Mutating a minibinder against a Microbulbifer hydrolyticus protein

The target is the regulator of ribonuclease activity B domain-containing protein from Microbulbifer hydrolyticus.

Target sequence: MKLVEELMQAAEADTDVLRSLDSNGDRFSVPRDVDFLIRATSRENAEIIAGFVNDFSYGAANTQESDGQWSVLIIVHMPVTQPVILSVSGFMLCIARLFGAEYDGWGCIAAGKT

Starting binder sequence: MRRFRLDPDDPEDEILIMVATVLMSLLILLGSEDPETRERAERQMRRAARYFAEKLGVDEEELIEASEKLYEYRIRRFRLR

This is the structural model for those sequences.
């Protein structure tokens, strides 16, 4: 699949998550912790990705392992307004592709007021 | 030296679109809260832009400009309902 097509499909999925948050009364402009998950190919791959994210202060990245599956959990304190979340989600997809890993999506707790 | 041209519909530009998206997302990700954080984000974005421009053999300023155009292209094609 071409990268542009993958980015557009991810943006559609991200927008669907936003629709769900909106139906639950979420206020997109309220910053919250947003979790991004990248599935890595190895411990070394995960550590390289986490190092890149941390070195450039793109979020707080930690490697984790479960049953031989290595991943990178990236936490960003951010709003989820559509322009911002589409850009950050696309960033995570591109980072995963650049380092030979797979982007596994994002999630957060709904932020209804503050 | 490659003439930098970013066309989201041209498959030959796929790597440049990837890098441009990363650079644009870096600015937004790092600068979302206050002026000092945004200044830090801009410095980090320029550091990344130099890194990728060198690796790709393209002009750093043109890569940044293309990132802005890709951002507008992506946002314009998606609407929240």
């Amino acid at each position: 699949m071409k990268l542009v097509e993958e980015l557009m499909q991810a943006a559609e999925a991200d927008t669907d998550v936003l629709r769900s948050l909106d139906s639950n009364g979420d206020r997109f402009s309220v910053p919250r912790d947003v979790d991004f998950l990248i599935r890595a190919t190895s411990r070394e791959n995960a550590e390289i990705i986490a190092g890149f994210v941390n070195d450039f202060s793109y979020g707080a990245a930690n490697t984790q392992e479960s049953d031989g599956q290595w991943s990178v959990l990236i936490i960003v304190h951010m709003p989820v307004t559509q322009p911002v979340i589409l850009s950050v989600s696309g960033f995570m997809l591109c980072i995963a592709r650049l380092f030979g890993a797979e982007y596994d999506g994002w999630g957060c707790i709904a932020a209804g007021k503050t | 030296m490659r003439r930098f041209r970013l066309d989201p519909d041209d498959p030959e530009d796929e790597i440049l679109i990837m890098v441009a998206t990363v650079l644009m997302s870096l600015l937004i990700l790092l600068g979302s809260e206050d002026p000092e954080t945004r200044e830090r984000a801009e410095r980090q974005m320029r550091r990344a832009a130099r890194y990728f421009a060198e690796k790709l053999g393209v002009d750093e300023e043109e890569l940044i400009e293309a990132s802005e155009k890709l951002y507008e292209y992506r946002i314009r094609r998606f609407r929240l309902r």

Every structure and every effect on binding described here is a computational prediction, not a measurement.

The first variant is V19I, in binder helix 1, where Val19 only grazes target Leu98. It comes out far behind the starting sequence in the prediction, and the binder can no longer be placed reliably on the target. There may be little room for an extra methyl group, though so light a contact hardly explains the drop.

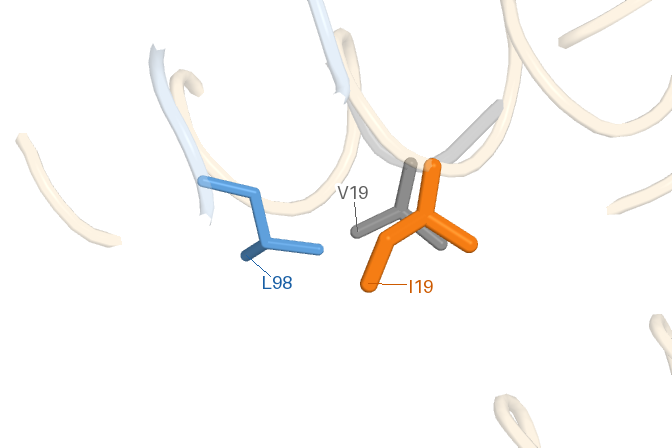
V19I beside target Leu98, with the old side chain in gray, the new one in orange and target residues in blue. These views use one predicted model apiece and draw its polar contacts as dashes; the discussion ignores those that don't recur across predictions.

S25T+R79Y changes helices 1 and 3. Binder Ser25 hydrogen-bonds to the backbone of target Ser87 and lies against target Phe91, while binder Arg79 brushes target Thr15, Arg19 and Gln82. Predicted affinity decreases sharply, and the binding mode becomes uncertain. A branched threonine could crowd the serine's site, but the effects of the two mutations cannot be separated.

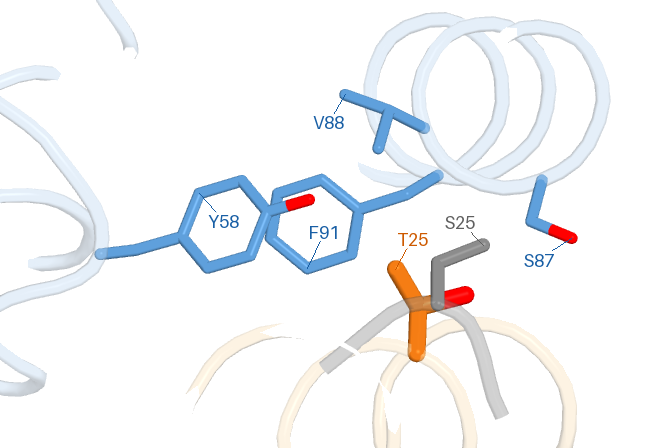
S25T with target Tyr58, Ser87, Val88 and Phe91.

I28A shortens a helix 1 side chain that rests on target Val84 and Ser87. The variant is a much poorer predicted binder, with no dependable placement. Alanine probably leaves this part of the target helix uncovered.

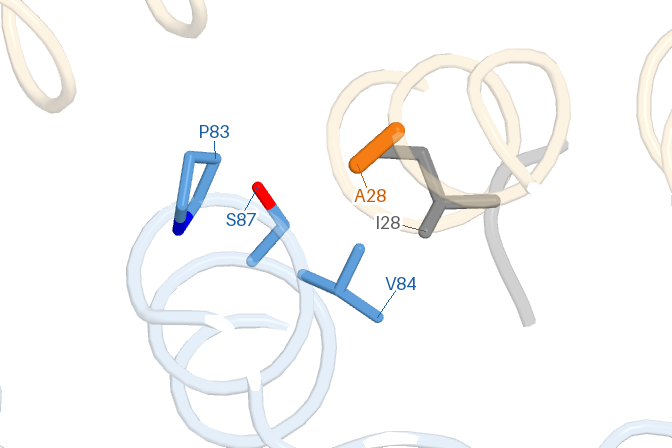
I28A with target Pro83, Val84 and Ser87.

Q44L replaces a helix 2 glutamine that makes only glancing contact with target Phe56. It is predicted to destabilize the complex, whose arrangement becomes unclear. The position may need a polar group, although the faint original contact offers little explanation.

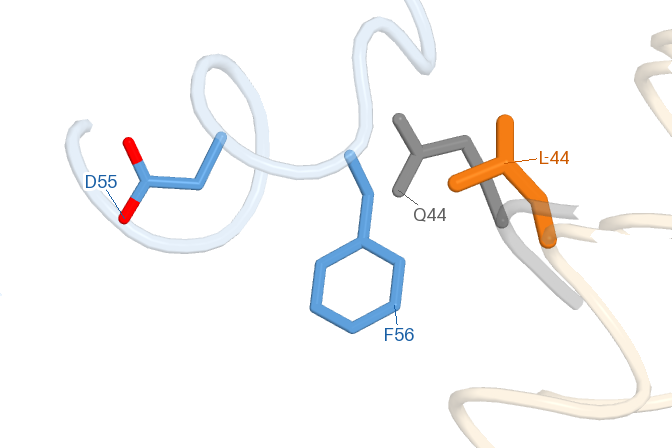
Q44L with target Asp55 and Phe56.

L16I alters a helix 1 residue that has no consistent contact with the target. Predicted affinity increases greatly, and this variant becomes the parent sequence. Ile16 stays off the target too, but binder Pro8 now meets target Val4, binder Val22 reaches target Phe52, and binder Ser25 gains a hydrogen bond to target Ser87. The benefit seems indirect, perhaps through a change in how helix 1 sits within the binder.

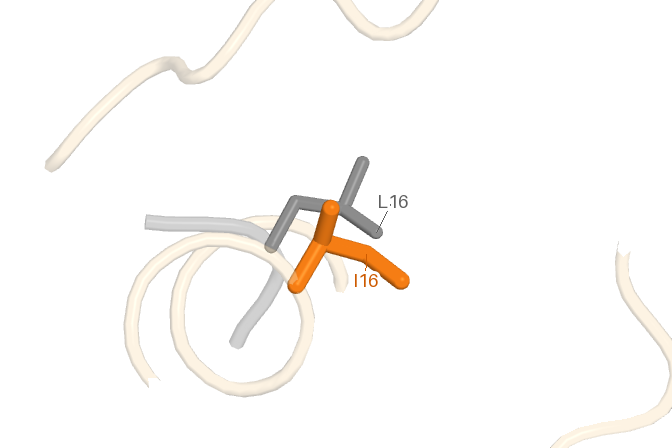
L16I, with no target residue close enough to be drawn.

R47K falls in helix 2, where the parent's Arg47 hydrogen-bonds to the backbone of target Asp55 and leans on target Phe56. The prediction puts it well behind the parent. Lys47 keeps the ring contact but loses the hydrogen bond. Since the charge is unchanged, arginine's reach and hydrogen-bonding geometry are the likely difference in this parent.

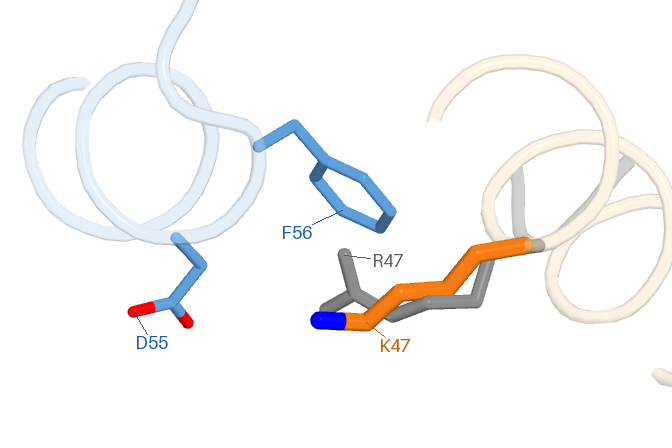
R47K with target Asp55 and Phe56.

Q44L is now made in the Ile16 parent, where binder Gln44 hydrogen-bonds to the backbone of target Phe56. It is predicted to destabilize the complex severely, and no trustworthy arrangement emerges. Leucine cannot form that bond, which may be why it costs more here than in the starting sequence.

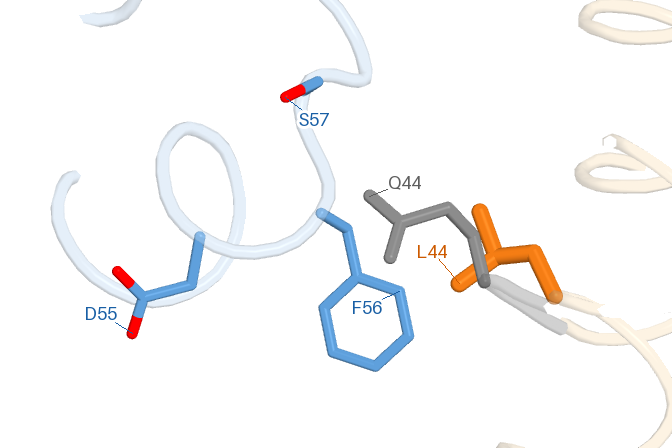
Q44L with target Asp55, Phe56 and Ser57.

V22A trims a helix 1 valine nestled among target Phe52, Phe91, Cys94 and Ile95. The result is a far poorer predicted binder whose position on the target is unresolved. Removing the valine's methyl groups probably opens a gap in this hydrophobic cluster.

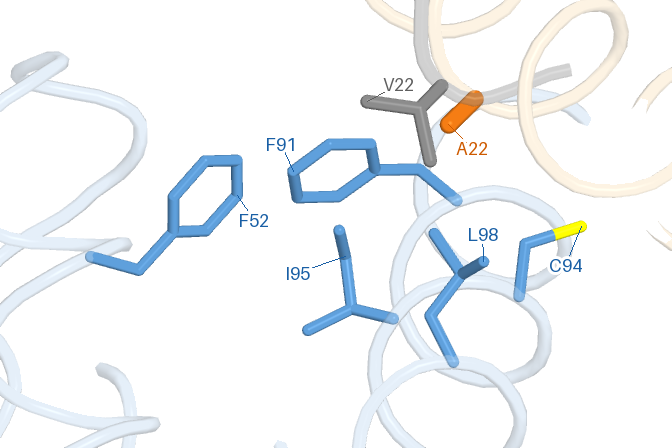
V22A with target Phe52, Phe91, Cys94, Ile95 and Leu98.

E14Y+I17M changes two helix 1 residues that both touch target Leu3. Binder Glu14 also hydrogen-bonds to that residue's backbone and forms a salt bridge with target Arg97. The pair comes out far behind in the prediction, without a reliable binding mode. Tyrosine cannot keep the salt bridge, a plausible cost, but the methionine may contribute as well.

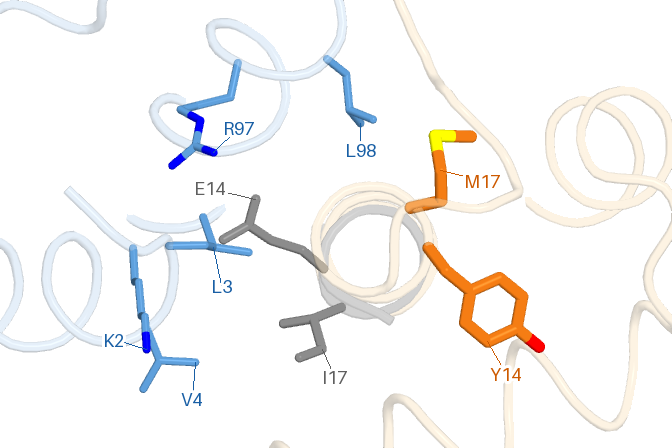
E14Y+I17M laid onto the parent's pose, with target Lys2, Leu3, Val4, Arg97 and Leu98.

D13E+V22A combines a change at binder Asp13, a helix 1 residue with no regular target partner, with the shortening of Val22 beside target Phe52, Phe91, Cys94 and Ile95. Predicted affinity decreases steeply, and the placement is again uncertain. V22A alone is enough for such a loss, so all that can be said of Glu13 is that it does not rescue it.

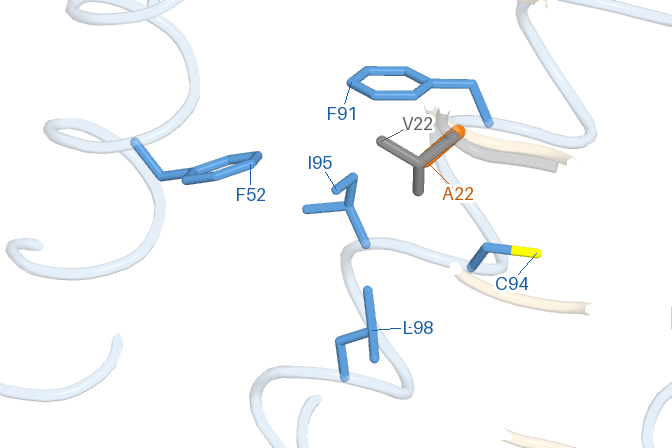
V22A with target Phe52, Phe91, Cys94, Ile95 and Leu98.

L56F+R77E mutates binder Leu56 in helix 2 and Arg77 in helix 3, neither of which holds a contact with the target in the parent. The variant is a much better predicted binder, and both mutations join Ile16 in the parent sequence. The new binder Phe56 reaches target Leu98, while Glu77 makes no lasting contact. Binder Phe52 and Lys55 now meet target Phe99 and binder Phe78 meets target Pro83, although binder Glu14 loses its hydrogen bond to the target Leu3 backbone. Fuller hydrophobic coverage around target Leu98 and Phe99 is an appealing explanation, but the charge reversal could also help, and neither mutation is tested alone.

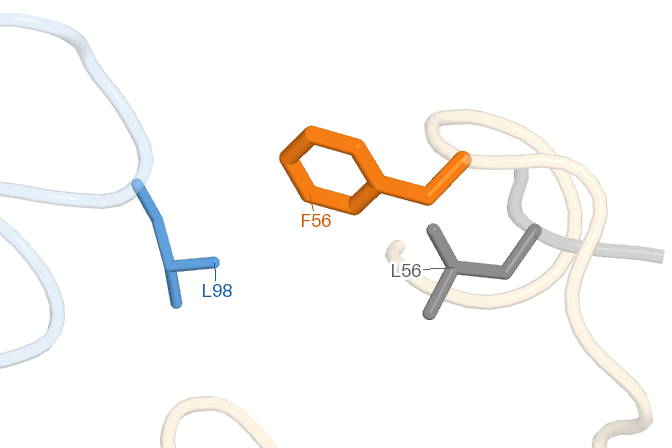
L56F with target Leu98.

L26M changes a helix 1 leucine that lies against target Tyr58 and Phe91. It comes out ahead in the prediction and is carried into the parent sequence. Met26 keeps target Tyr58 and exchanges Phe91 for target Phe56. Nearby, binder Ser25 gains a hydrogen bond to target Tyr58 and closer contact with Ser87, and binder Ile28 settles against target Val84. The flexible, unbranched methionine may fit between the aromatic rings in a way that lets its neighbors seat better.

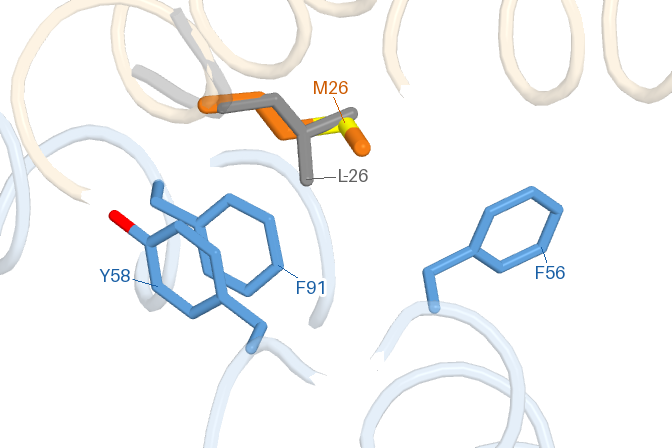
L26M with target Phe56, Tyr58 and Phe91.

R47K is made again in this parent, where binder Arg47 touches target Phe56 but has no hydrogen bond to Asp55. Predicted affinity is essentially unchanged, and the parent is kept. Lys47 maintains the ring contact. With no hydrogen bond to lose, arginine apparently has little advantage over lysine.

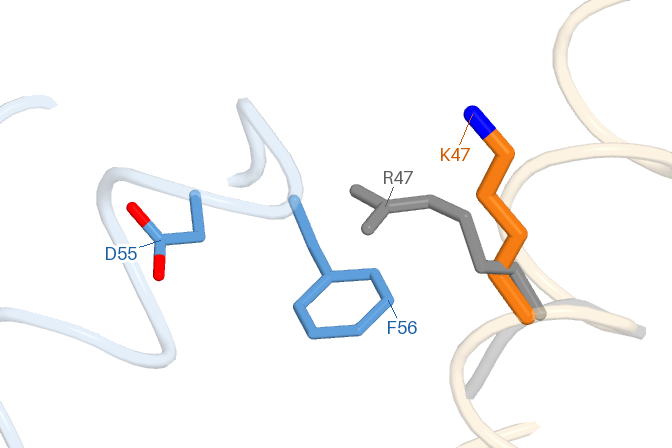
R47K with target Asp55 and Phe56.

V22A also returns, with binder Val22 now contacting target Phe91, Cys94 and Ile95. The variant is a poorer predicted binder, though by less than before. Ala22 retains target Phe91 and Ile95 but loses Cys94. Binder Thr21 lets go of target Gly90, binder Ile28 leaves target Val84, and binder Ser25 loses its bond to target Tyr58. New contacts of binder Phe52 with target Ile95 and binder Leu80 with target Pro83 do not make up for this. The valine's bulk seems to help seat the surrounding stretch of helix 1.

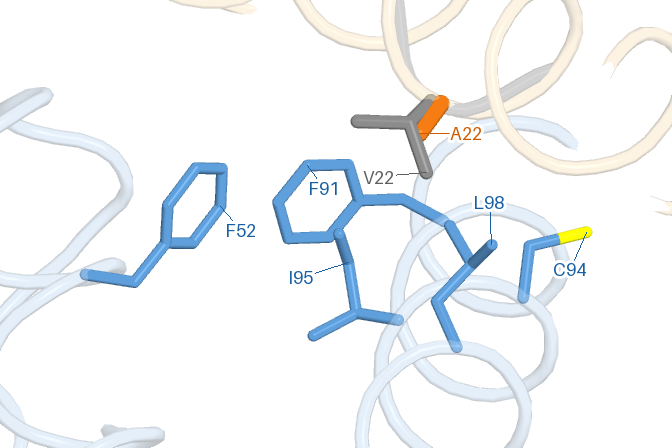
V22A with target Phe52, Phe91, Cys94, Ile95 and Leu98.

T21V swaps a hydroxyl for a methyl in helix 1, where binder Thr21 covers target Gly90 and Cys94. It comes out about level in the prediction and is not adopted. Val21 covers the same residues, suggesting that shape matters more here than the hydroxyl. The binder's Ser25 bond to target Tyr58, Ile28 contact with target Val84 and Arg74 contact with target Pro83 all disappear without evident cost, so none seems essential.

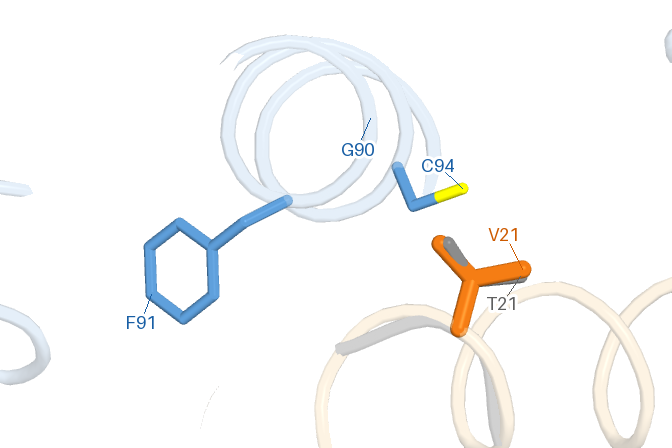
T21V with target Gly90, Phe91 and Cys94.

K55R replaces a helix 2 lysine that lies along target Phe99. The variant is neither a better nor a poorer predicted binder, and the parent stays. Arg55 makes the same contact, probably because either long side chain can rest on a ring. Binder Val22 and Ala48 gain target Phe52, and binder Phe52 trades target Leu98 for Ile95. Binder Leu30 loses target Tyr58 and binder Tyr51 loses target Phe99, so gains and losses may cancel.

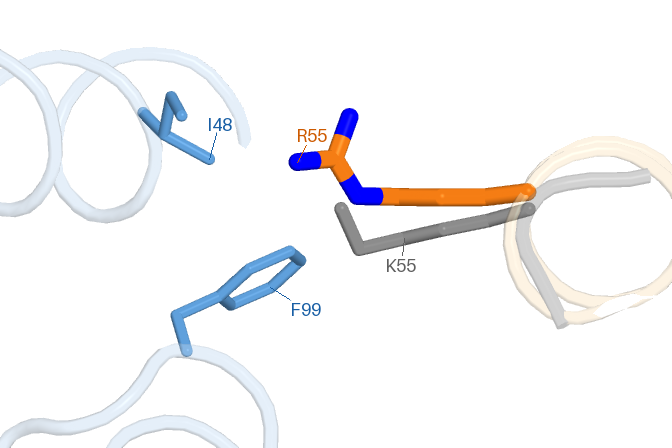
K55R with target Ile48 and Phe99.

R47I removes the charge from the helix 2 residue leaning on target Phe56. Predicted affinity holds roughly steady, and the mutation is not kept. Ile47 touches the same ring, which suggests that nonpolar contact is enough at this position in this parent.

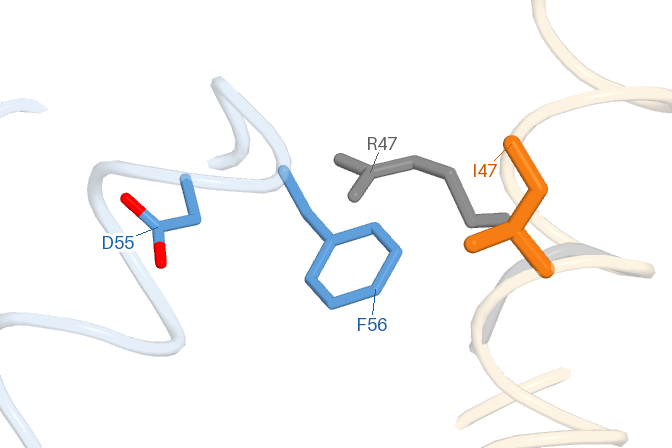
R47I with target Asp55 and Phe56.

The best design is the parent sequence carrying L16I+L26M+L56F+R77E. It is a far better predicted binder than the starting sequence, and its interface is modelled with confidence.

Final binder sequence: MRRFRLDPDDPEDEIIIMVATVLMSMLILLGSEDPETRERAERQMRRAARYFAEKFGVDEEELIEASEKLYEYRIREFRLR

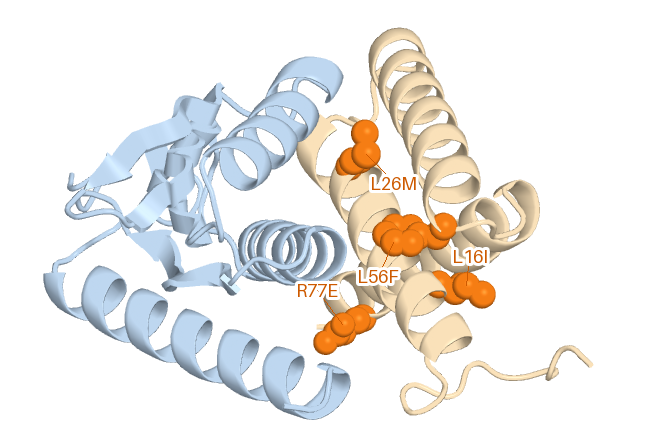
The final complex, with the target in pale blue, the binder in pale orange and side chains that differ from the start as orange spheres.

The predictions favor a closely fitted, largely hydrophobic helix 1 along the target helix running from Val84 to Phe99. Binder Met18, Val22 and Ile28 carry much of that contact, with threonine or valine at position 21 over target Gly90 and Cys94. Beside them, binder Leu29 contacts target Tyr58, Val76 and Val88, and methionine is preferred to leucine at position 26, between target Phe56 and Tyr58. Isoleucine is favored at binder position 16, away from the interface. In helix 2, the binder's aromatic Tyr51, Phe52 and Phe56 cover target Phe52, Leu98 and Phe99, although binder Phe56 is supported only together with Glu77. Lysine or arginine serves at binder position 55, and position 47 accepts arginine, lysine or isoleucine in the final design.

Among polar contacts, the predictions favor keeping binder Gln44 for the backbone of target Phe56. Binder Ser25, bonded to target Ser87 and Tyr58, and binder Glu14, paired with target Arg97, also look worth preserving, though each is changed only in a double mutant. The changes to avoid are alanine at binder position 22 or 28, isoleucine at 19, leucine at 44, and replacing Arg47 while it is bonded to the target backbone.